Nanobody substitutions against a DUSAM domain-containing protein

The target was a DUSAM domain-containing protein from Myxococcaceae.

Target sequence: MPDQRDWDAVSDLDRDLRNGTALEITEELRDLLRRTAVDVAIPAAEAERALQREADAATLTTEVARRIREGSRRLSRALTESTRRQEAGDMNGARQALRDAQAVEVVPLYVDIAQIQLESLDGD

Starting nanobody, numbered sequentially along the chain: QVQLVESGGGLVQAGGSLRLSCAASRSGFEFFIIGWYRQAPGKQRELVADISYSGSTNYADSVKGRFTIARDNAKNTAYLQMNSLKPEDTAVYYCNASLDRDTRGFLWGQGTQVTVSS

Structure prediction before any mutation:
């Protein structure tokens, strides 16, 4: 399970980068980006290469933050729509909303949550 | 069909305590961030406390040291222990489930009233 403190930290760093603050490449930053890259399915070797240069580390930070934010928003919309369809008796539509979100998702946590919700609908 | 149900609200004297519960009937509770929000009449809804799936907690400055959030994943329930209650804590308290702290929650409870008299 990803650590929420890690995801909050990388999202804050991305916000700082957009506001013009340069990354300080510390061992703490490297460890953070190693963990969070794996959390969002960026290969460890790719993350290690990005940590060699400030500009590449900034790009990695932005990509990690993007995957978290876009994945969270996509899955949240799908959960809301799936719930609405379920309450209206449209079980096939409720499943499809979740499948559509899952089909484009790369973040393992969000894939797993979508799958758990799909299995719950089948148990009904 | 309500998927988050708040309970434990009520009328209490200033200095008293209440324990709010948020019971979920939705699968995957262990992956959600559970938050408590409150809204007083004429005011915007504000975050009171949240707790992540990893147990990381966050508190509004106005409640730090007085309120404690906890979760019991085996029971699909989150709790807000509210001690040293003040009249300004009077509000409807809402439970919310979300996937990260920067996005709107995808599931809200109906709310439970907390009234603190002086």
């Amino acid at each position: 399970m990803p650590d929420q403190r890690d995801w909050d930290a990388v999202s804050d760093l991305d916000r700082d980068l957009r506001n013009g603050t340069a990354l300080e490449i510390t061992e703490e930053l490297r460890d953070l980006l190693r963990r969070t890259a794996v959390d969002v399915a960026i290969p460890a070797a790719e993350a290690e290469r990005a940590l060699q240069r400030e500009a590449d580390a900034a790009t990695l930070t932005t990509e990690v933050a993007r995957r978290i934010r876009e994945g969270s928003r996509r899955l949240s919309r799908a959960l809301t729509e799936s719930t609405r369809r379920q309450e209206a008796g449209d079980m096939n539509g409720a499943r499809q909303a979740l499948r559509d979100a899952q089909a484009v998702e790369v973040v393992p946590l969000y894939v797993d949550i979508a799958q758990i919700q799909l299995e719950s609908l089948d148990g009904d | 069909q309500v998927q988050l149900v708040e309970s434990g609200g009520g009328l209490v004297q200033a200095g008293g305590s209440l324990r709010l519960s948020c019971a979920a009937s939705r699968s995957g509770f262990e992956f959600f961030i559970i938050g408590w929000y409150r809204q007083a009449p004429g005011k915007q809804r504000e975050l009171v406390a949240d707790i992540s799936y990893s147990g990381s907690t966050n508190y509004a400055d106005s409640v730090k040291g007085r309120f404690t959030i906890a979760r019991d994943n085996a029971k699909n329930t989150a709790y807000l222990q509210m001690n040293s209650l003040k009249p300004e804590d009077t509000a409807v308290y809402y439970c919310n489930a979300s996937l990260d702290r920067d996005t709107r929650g995808f599931l809200w409870g109906q709310g439970t009233q907390v009234t603190v008299s002086s």

All structures and binding outcomes here were predicted by computation, and none was measured.

The first candidate carried Arg101→Ser in the binder's CDR3, where the arginine had formed a salt bridge with target Asp8. The predicted interface was less stable than that of the starting sequence, which remained the working design. Ser101 made no lasting contact with the target. Short and uncharged, it probably could not replace the arginine's pairing with the carboxylate.

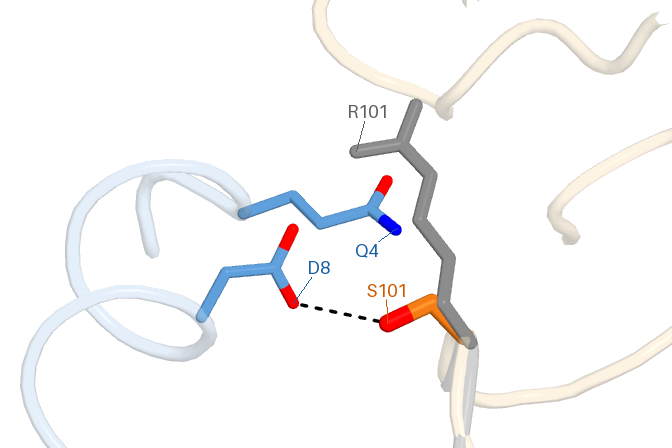
Arg101→Ser beside target Gln4 and Asp8, with the old side chain in gray, the new one in orange and target residues in blue. The close-ups each come from a single predicted structure, whose polar contacts are dashed; the text follows the consensus of the predictions, so the two can differ.

The next candidate combined Arg26→Lys in CDR1 with Arg101→Leu. Arg26 had hydrogen-bonded to target Gln117, and Arg101 had paired with target Asp8. Predicted binding was far looser than for the working design, and the pair was dropped. The binder could not be placed with confidence, so no new contacts could be read. Leucine cannot form a salt bridge and lysine offers fewer hydrogen-bond donors than arginine, so either may have contributed.

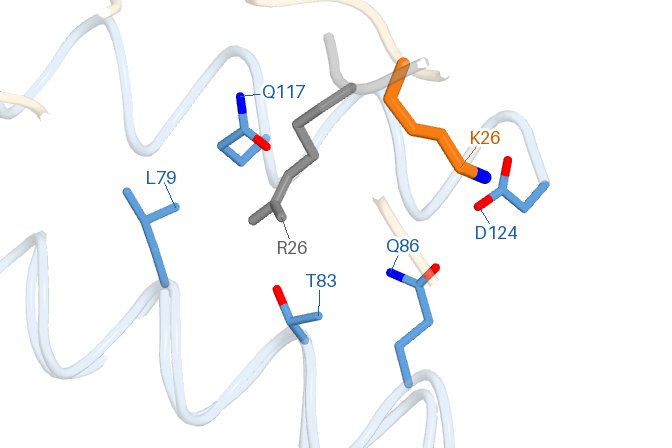
Arg26→Lys laid onto the earlier design's pose, near target Leu79, Thr83, Gln86, Gln117 and Asp124.

Phe31→Trp in CDR1 and Phe106→Trp in CDR3 were tried together. Phe31 had rested against target Met1, Leu109, Ile113 and Ile116, and Phe106 against target Leu79. This binder fell far short of the working design in the prediction and was set aside. Its pose shifted: Trp31 lay against target residues Met1 through Gln4, Trp7 and Leu109, while Trp106 touched Leu79 and Gln117. Binder Asp102 gained a salt bridge to target Arg73, but binder Arg26, Ser52 and Arg101 lost their contacts with Gln117, Gln4 and Asp8. One or both larger rings probably did not fit the original arrangement.

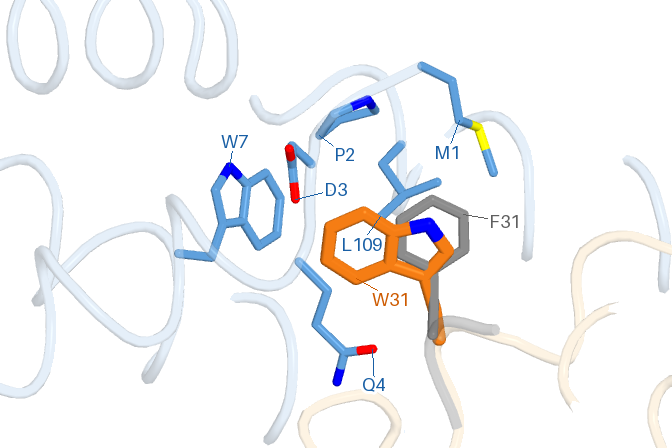
Phe31→Trp with the old binder laid onto the new pose, among target Met1, Pro2, Asp3, Gln4, Trp7 and Leu109.

Phe106→Asn replaced the same ring beside target Leu79 with a small amide. The modelled interface was less stable, and Phe106 stayed. Asn106 touched target Thr80 instead, and binder Arg26 traded its hydrogen bond to Gln117 for a salt bridge with target Asp124. The polar side chain probably left the greasy surface of Leu79 poorly covered.

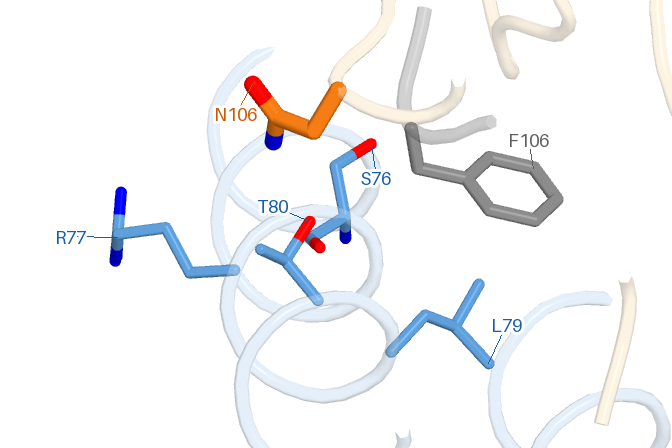
Phe106→Asn near target Ser76, Arg77, Leu79 and Thr80.

Thr103→Val and Gly105→Pro came together in CDR3. Thr103 had leaned on target Arg73, while Gly105 had no persistent contact. Binding was predicted to be tighter, and this candidate became the working design. Val103 met both Ser72 and Arg73 of the target, and binder Leu99 now reached Leu79, although Pro105 stayed clear of the target. Valine may have packed better against the helix, or proline may have stiffened the loop in a useful shape; the effects were not separated.

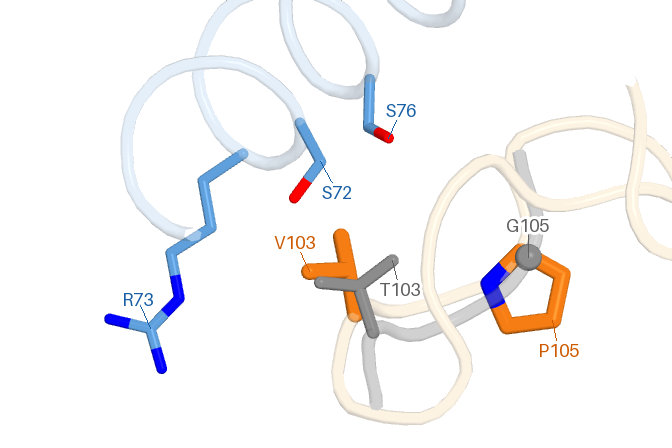
Thr103→Val and Gly105→Pro near target Ser72, Arg73 and Ser76.

Another candidate paired Tyr53→Val in CDR2 with Val103→Trp. In the working design, Tyr53 had lain against target Gln4, and Val103 against target Ser72 and Arg73. The binder bearing them was predicted to underperform by a wide margin, and neither was kept. No reliable pose emerged. Losing the ring at 53 or adding bulk at 103 could have been responsible.

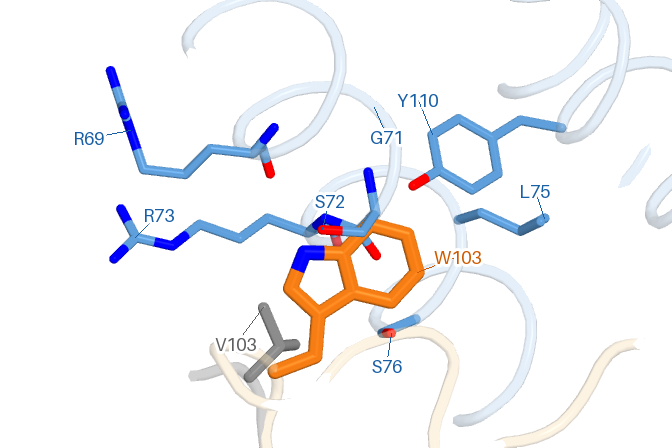
Val103→Trp laid onto the earlier design's pose, near target Arg69, Gly71, Ser72, Arg73, Leu75, Ser76 and Tyr110.

Ser54→Asn changed a CDR2 residue that had only grazed target Asp3, Gln4 and Arg5. The computed interface was about as stable as before, so Ser54 remained. Asn54 hydrogen-bonded to Asp3, and binder Ser27 to target Ser120, while binder Asp100 lost its packing against target Ser72. The new bonds may have been worth little more than the bonds to water they replaced.

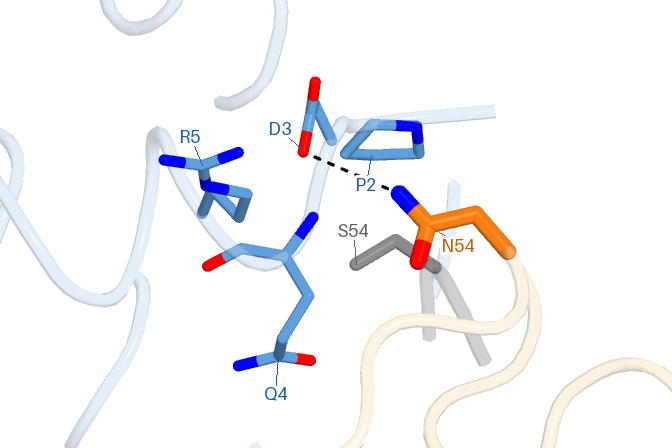
Ser54→Asn beside target Pro2, Asp3, Gln4 and Arg5.

Leu99→Pro and Phe106→Tyr both altered CDR3. Leu99 had covered target Leu75 and Leu79, and Phe106 had also touched Leu79. Predicted binding was far looser, and the working design stood. The complex was too uncertain to assign contacts. Proline could have bent the loop and removed hydrophobic packing, and the tyrosine hydroxyl could have suited the leucine surface poorly, but neither was tested alone.

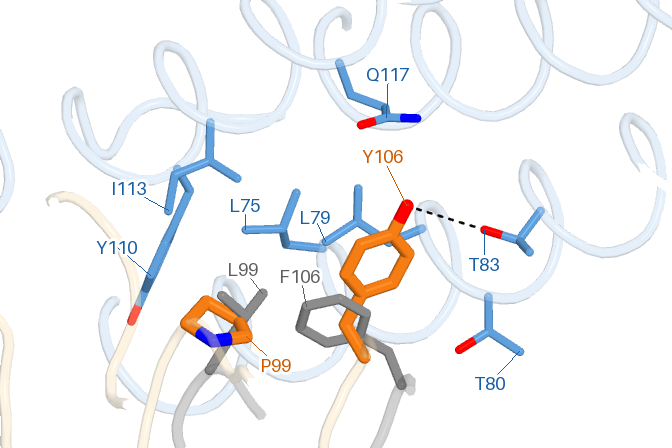
Leu99→Pro and Phe106→Tyr near target Leu75, Leu79, Thr80, Thr83, Tyr110, Ile113 and Gln117.

Gly55→Arg in CDR2 was combined with Arg104→Ala in CDR3. Gly55 had made no regular contact, and Arg104 had just brushed target Ser76. In the prediction this binder performed like the working design, which was retained. Arg55 found no partner, Ala104 still only brushed Ser76, and binder Ser27 gained a hydrogen bond to target Ser120. Both side chains probably sat too far toward the edge to matter much.

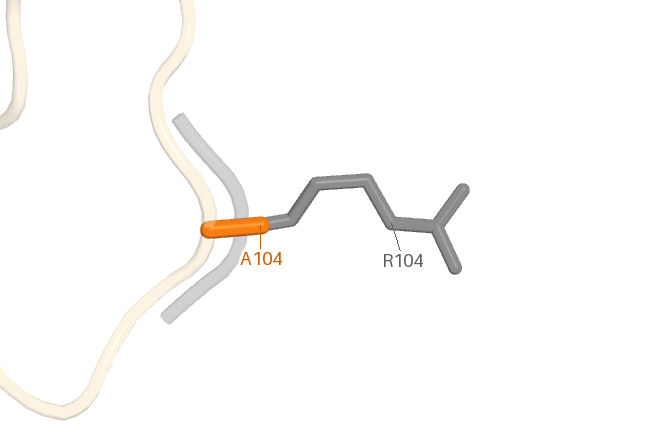
Arg104→Ala, with no target residue close enough to be drawn.

Val103→Trp was then paired with Arg104→His, replacing the valine against target Ser72 and Arg73 and the arginine skimming Ser76. The modelled interface was about equally stable, and the pair was not adopted. Trp103 touched only Arg73, His104 stayed marginal, and binder Asp100 exchanged its packing on Ser72 for a salt bridge with Arg73. Since tryptophan was tolerated here, Val53 became the likelier cause of the earlier loss with Tyr53→Val and Val103→Trp.

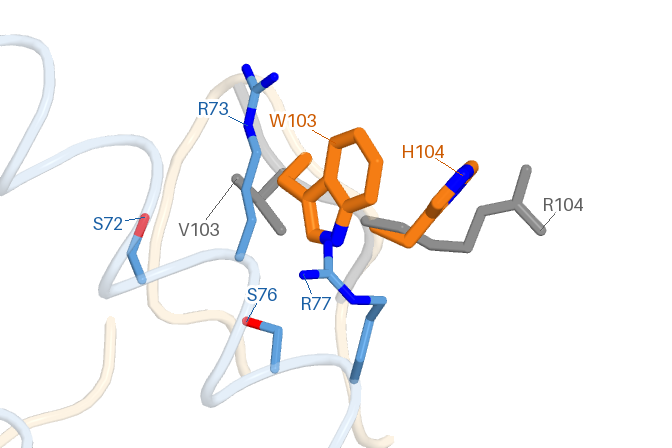
Val103→Trp and Arg104→His near target Ser72, Arg73, Ser76 and Arg77.

Arg26→Val and Gly28→Gln changed CDR1. Arg26 had by then been hydrogen-bonding to target Thr83 and Gln117, while Gly28 had lightly touched Ile116 and Gln117. Binding was expected to be looser, and both were discarded. Gln28 packed against Ile116, and binder Asp102 picked up a salt bridge to target Arg15. However, Val26 made no sustained contact, binder Ser27 lost its backbone hydrogen bond to Gln117, and binder Leu99 left target Leu79. The lost bonds around Gln117 probably outweighed the gains.

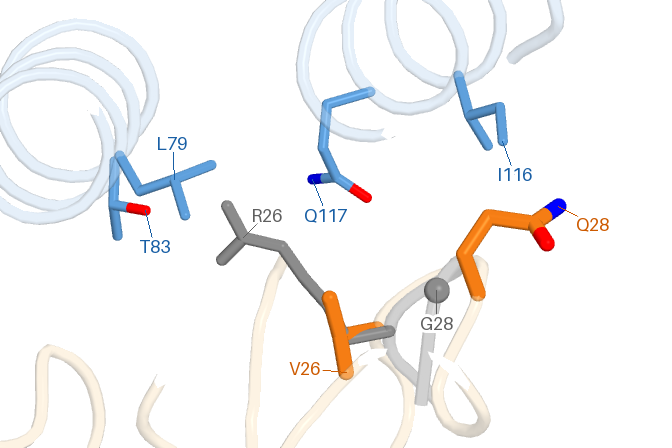
Arg26→Val and Gly28→Gln near target Leu79, Thr83, Ile116 and Gln117.

Tyr53→Phe came with Arg104→Glu. The tyrosine had rested on target Gln4, and the arginine had hardly met target Ser76. This binder was predicted to outperform the working design and replaced it. Phe53 nestled against target Pro2, Gln4, Trp7 and Leu109, and Glu104 made a backbone hydrogen bond to Ser76. Binder Ser54 and Leu99 gained packing on target Asp3 and Ser76 respectively, while binder Asp100 lost its hydrogen bond to Ser72. Without its hydroxyl, the ring may have settled further into a largely nonpolar patch, and glutamate may have suited the arginine-rich target helix. Neither could be credited alone.

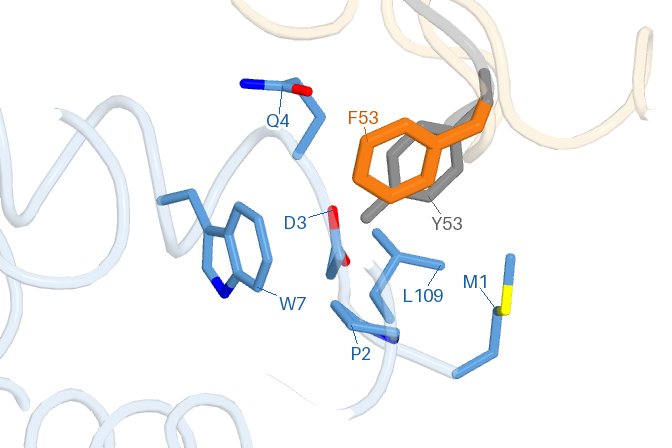
Tyr53→Phe among target Met1, Pro2, Asp3, Gln4, Trp7 and Leu109.

Arg26→Asn shortened the CDR1 side chain that had bonded to target Thr83 and Gln117. The predicted interface was less stable, and Arg26 was kept. Asn26 only grazed Gln117. Although it can form hydrogen bonds, asparagine was probably too short to span the gap.

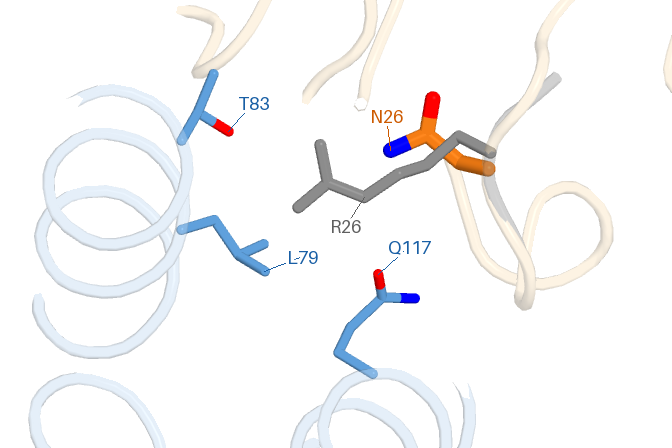
Arg26→Asn near target Leu79, Thr83 and Gln117.

Asp102→Gln neutralized a CDR3 residue that had formed a salt bridge with target Arg15. Predicted binding was tighter, and this became the working design. Gln102 made only glancing contact with target Ser11. Binder Asp100 gained a hydrogen bond to target Gln4 but also lay close to the like-charged Asp8. These contacts did not clearly explain the gain, though less negative charge near the target's acidic first helix may have helped.

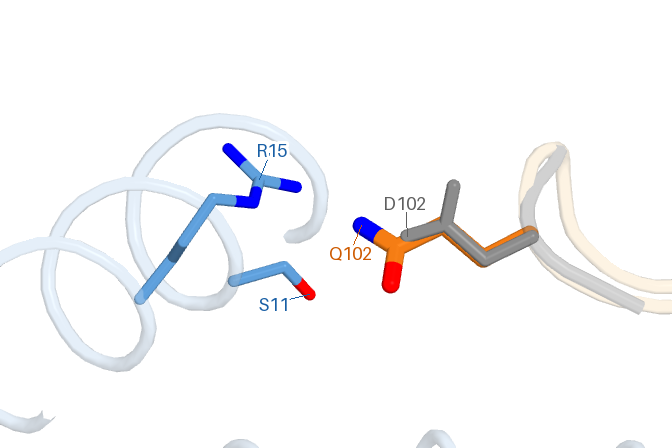
Asp102→Gln near target Ser11 and Arg15.

Ser56→Glu in CDR2 was joined by Leu99→Ser. Ser56 had touched target Arg5, and Leu99 had spanned target Ser72, Leu75, Ser76 and Leu79. The binder bearing them was predicted to underperform badly and was dropped. Glu56 added a salt bridge to Arg5, but Ser99 offered only a hydrogen bond to the backbone of Ser72. Binder Ser54 and Asp100 also lost their contacts with target Asp3 and Gln4. The missing leucine packing was a plausible cause, although Glu56 could not be cleared.

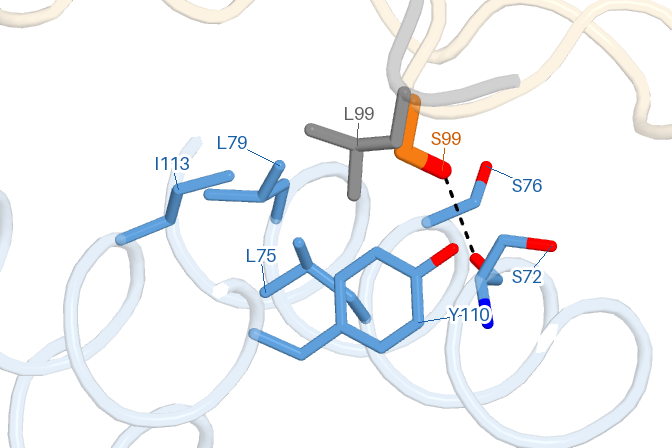
Leu99→Ser near target Ser72, Leu75, Ser76, Leu79, Tyr110 and Ile113.

The best design overall carried Tyr53→Phe, Asp102→Gln, Thr103→Val, Arg104→Glu and Gly105→Pro. It was predicted to bind far better than the starting nanobody, with a confidently modelled interface.

Final sequence: QVQLVESGGGLVQAGGSLRLSCAASRSGFEFFIIGWYRQAPGKQRELVADISFSGSTNYADSVKGRFTIARDNAKNTAYLQMNSLKPEDTAVYYCNASLDRQVEPFLWGQGTQVTVSS

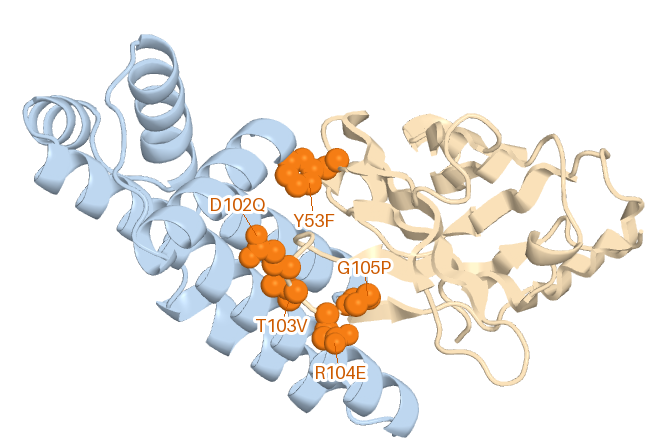
The final complex, with the target in pale blue, the binder in pale orange and the side chains that differ from the start as orange spheres.

Overall, the predictions favored hydrophobic packing held in place by long polar side chains. Binder Phe31 covered target Met1, Leu109, Ile113 and Ile116, Phe53 covered the target's N-terminus and Leu109, and Leu99 and Phe106 covered the helix around Leu79. Arginine was favored at binder position 26, reaching target Thr83 and Gln117, and at 101, pairing with target Asp8. In CDR3, neutral glutamine at 102 was preferred to aspartate, while Val103, Glu104 and Pro105 were supported only in combinations. Binder positions 54, 55 and 104 appeared tolerant of change.

The predictions argued against shortening either arginine, placing small or polar residues or proline at the hydrophobic positions, and enlarging Phe31 and Phe106 together, though much of this evidence came from paired substitutions. An added hydrogen bond or salt bridge was not by itself enough to improve predicted binding.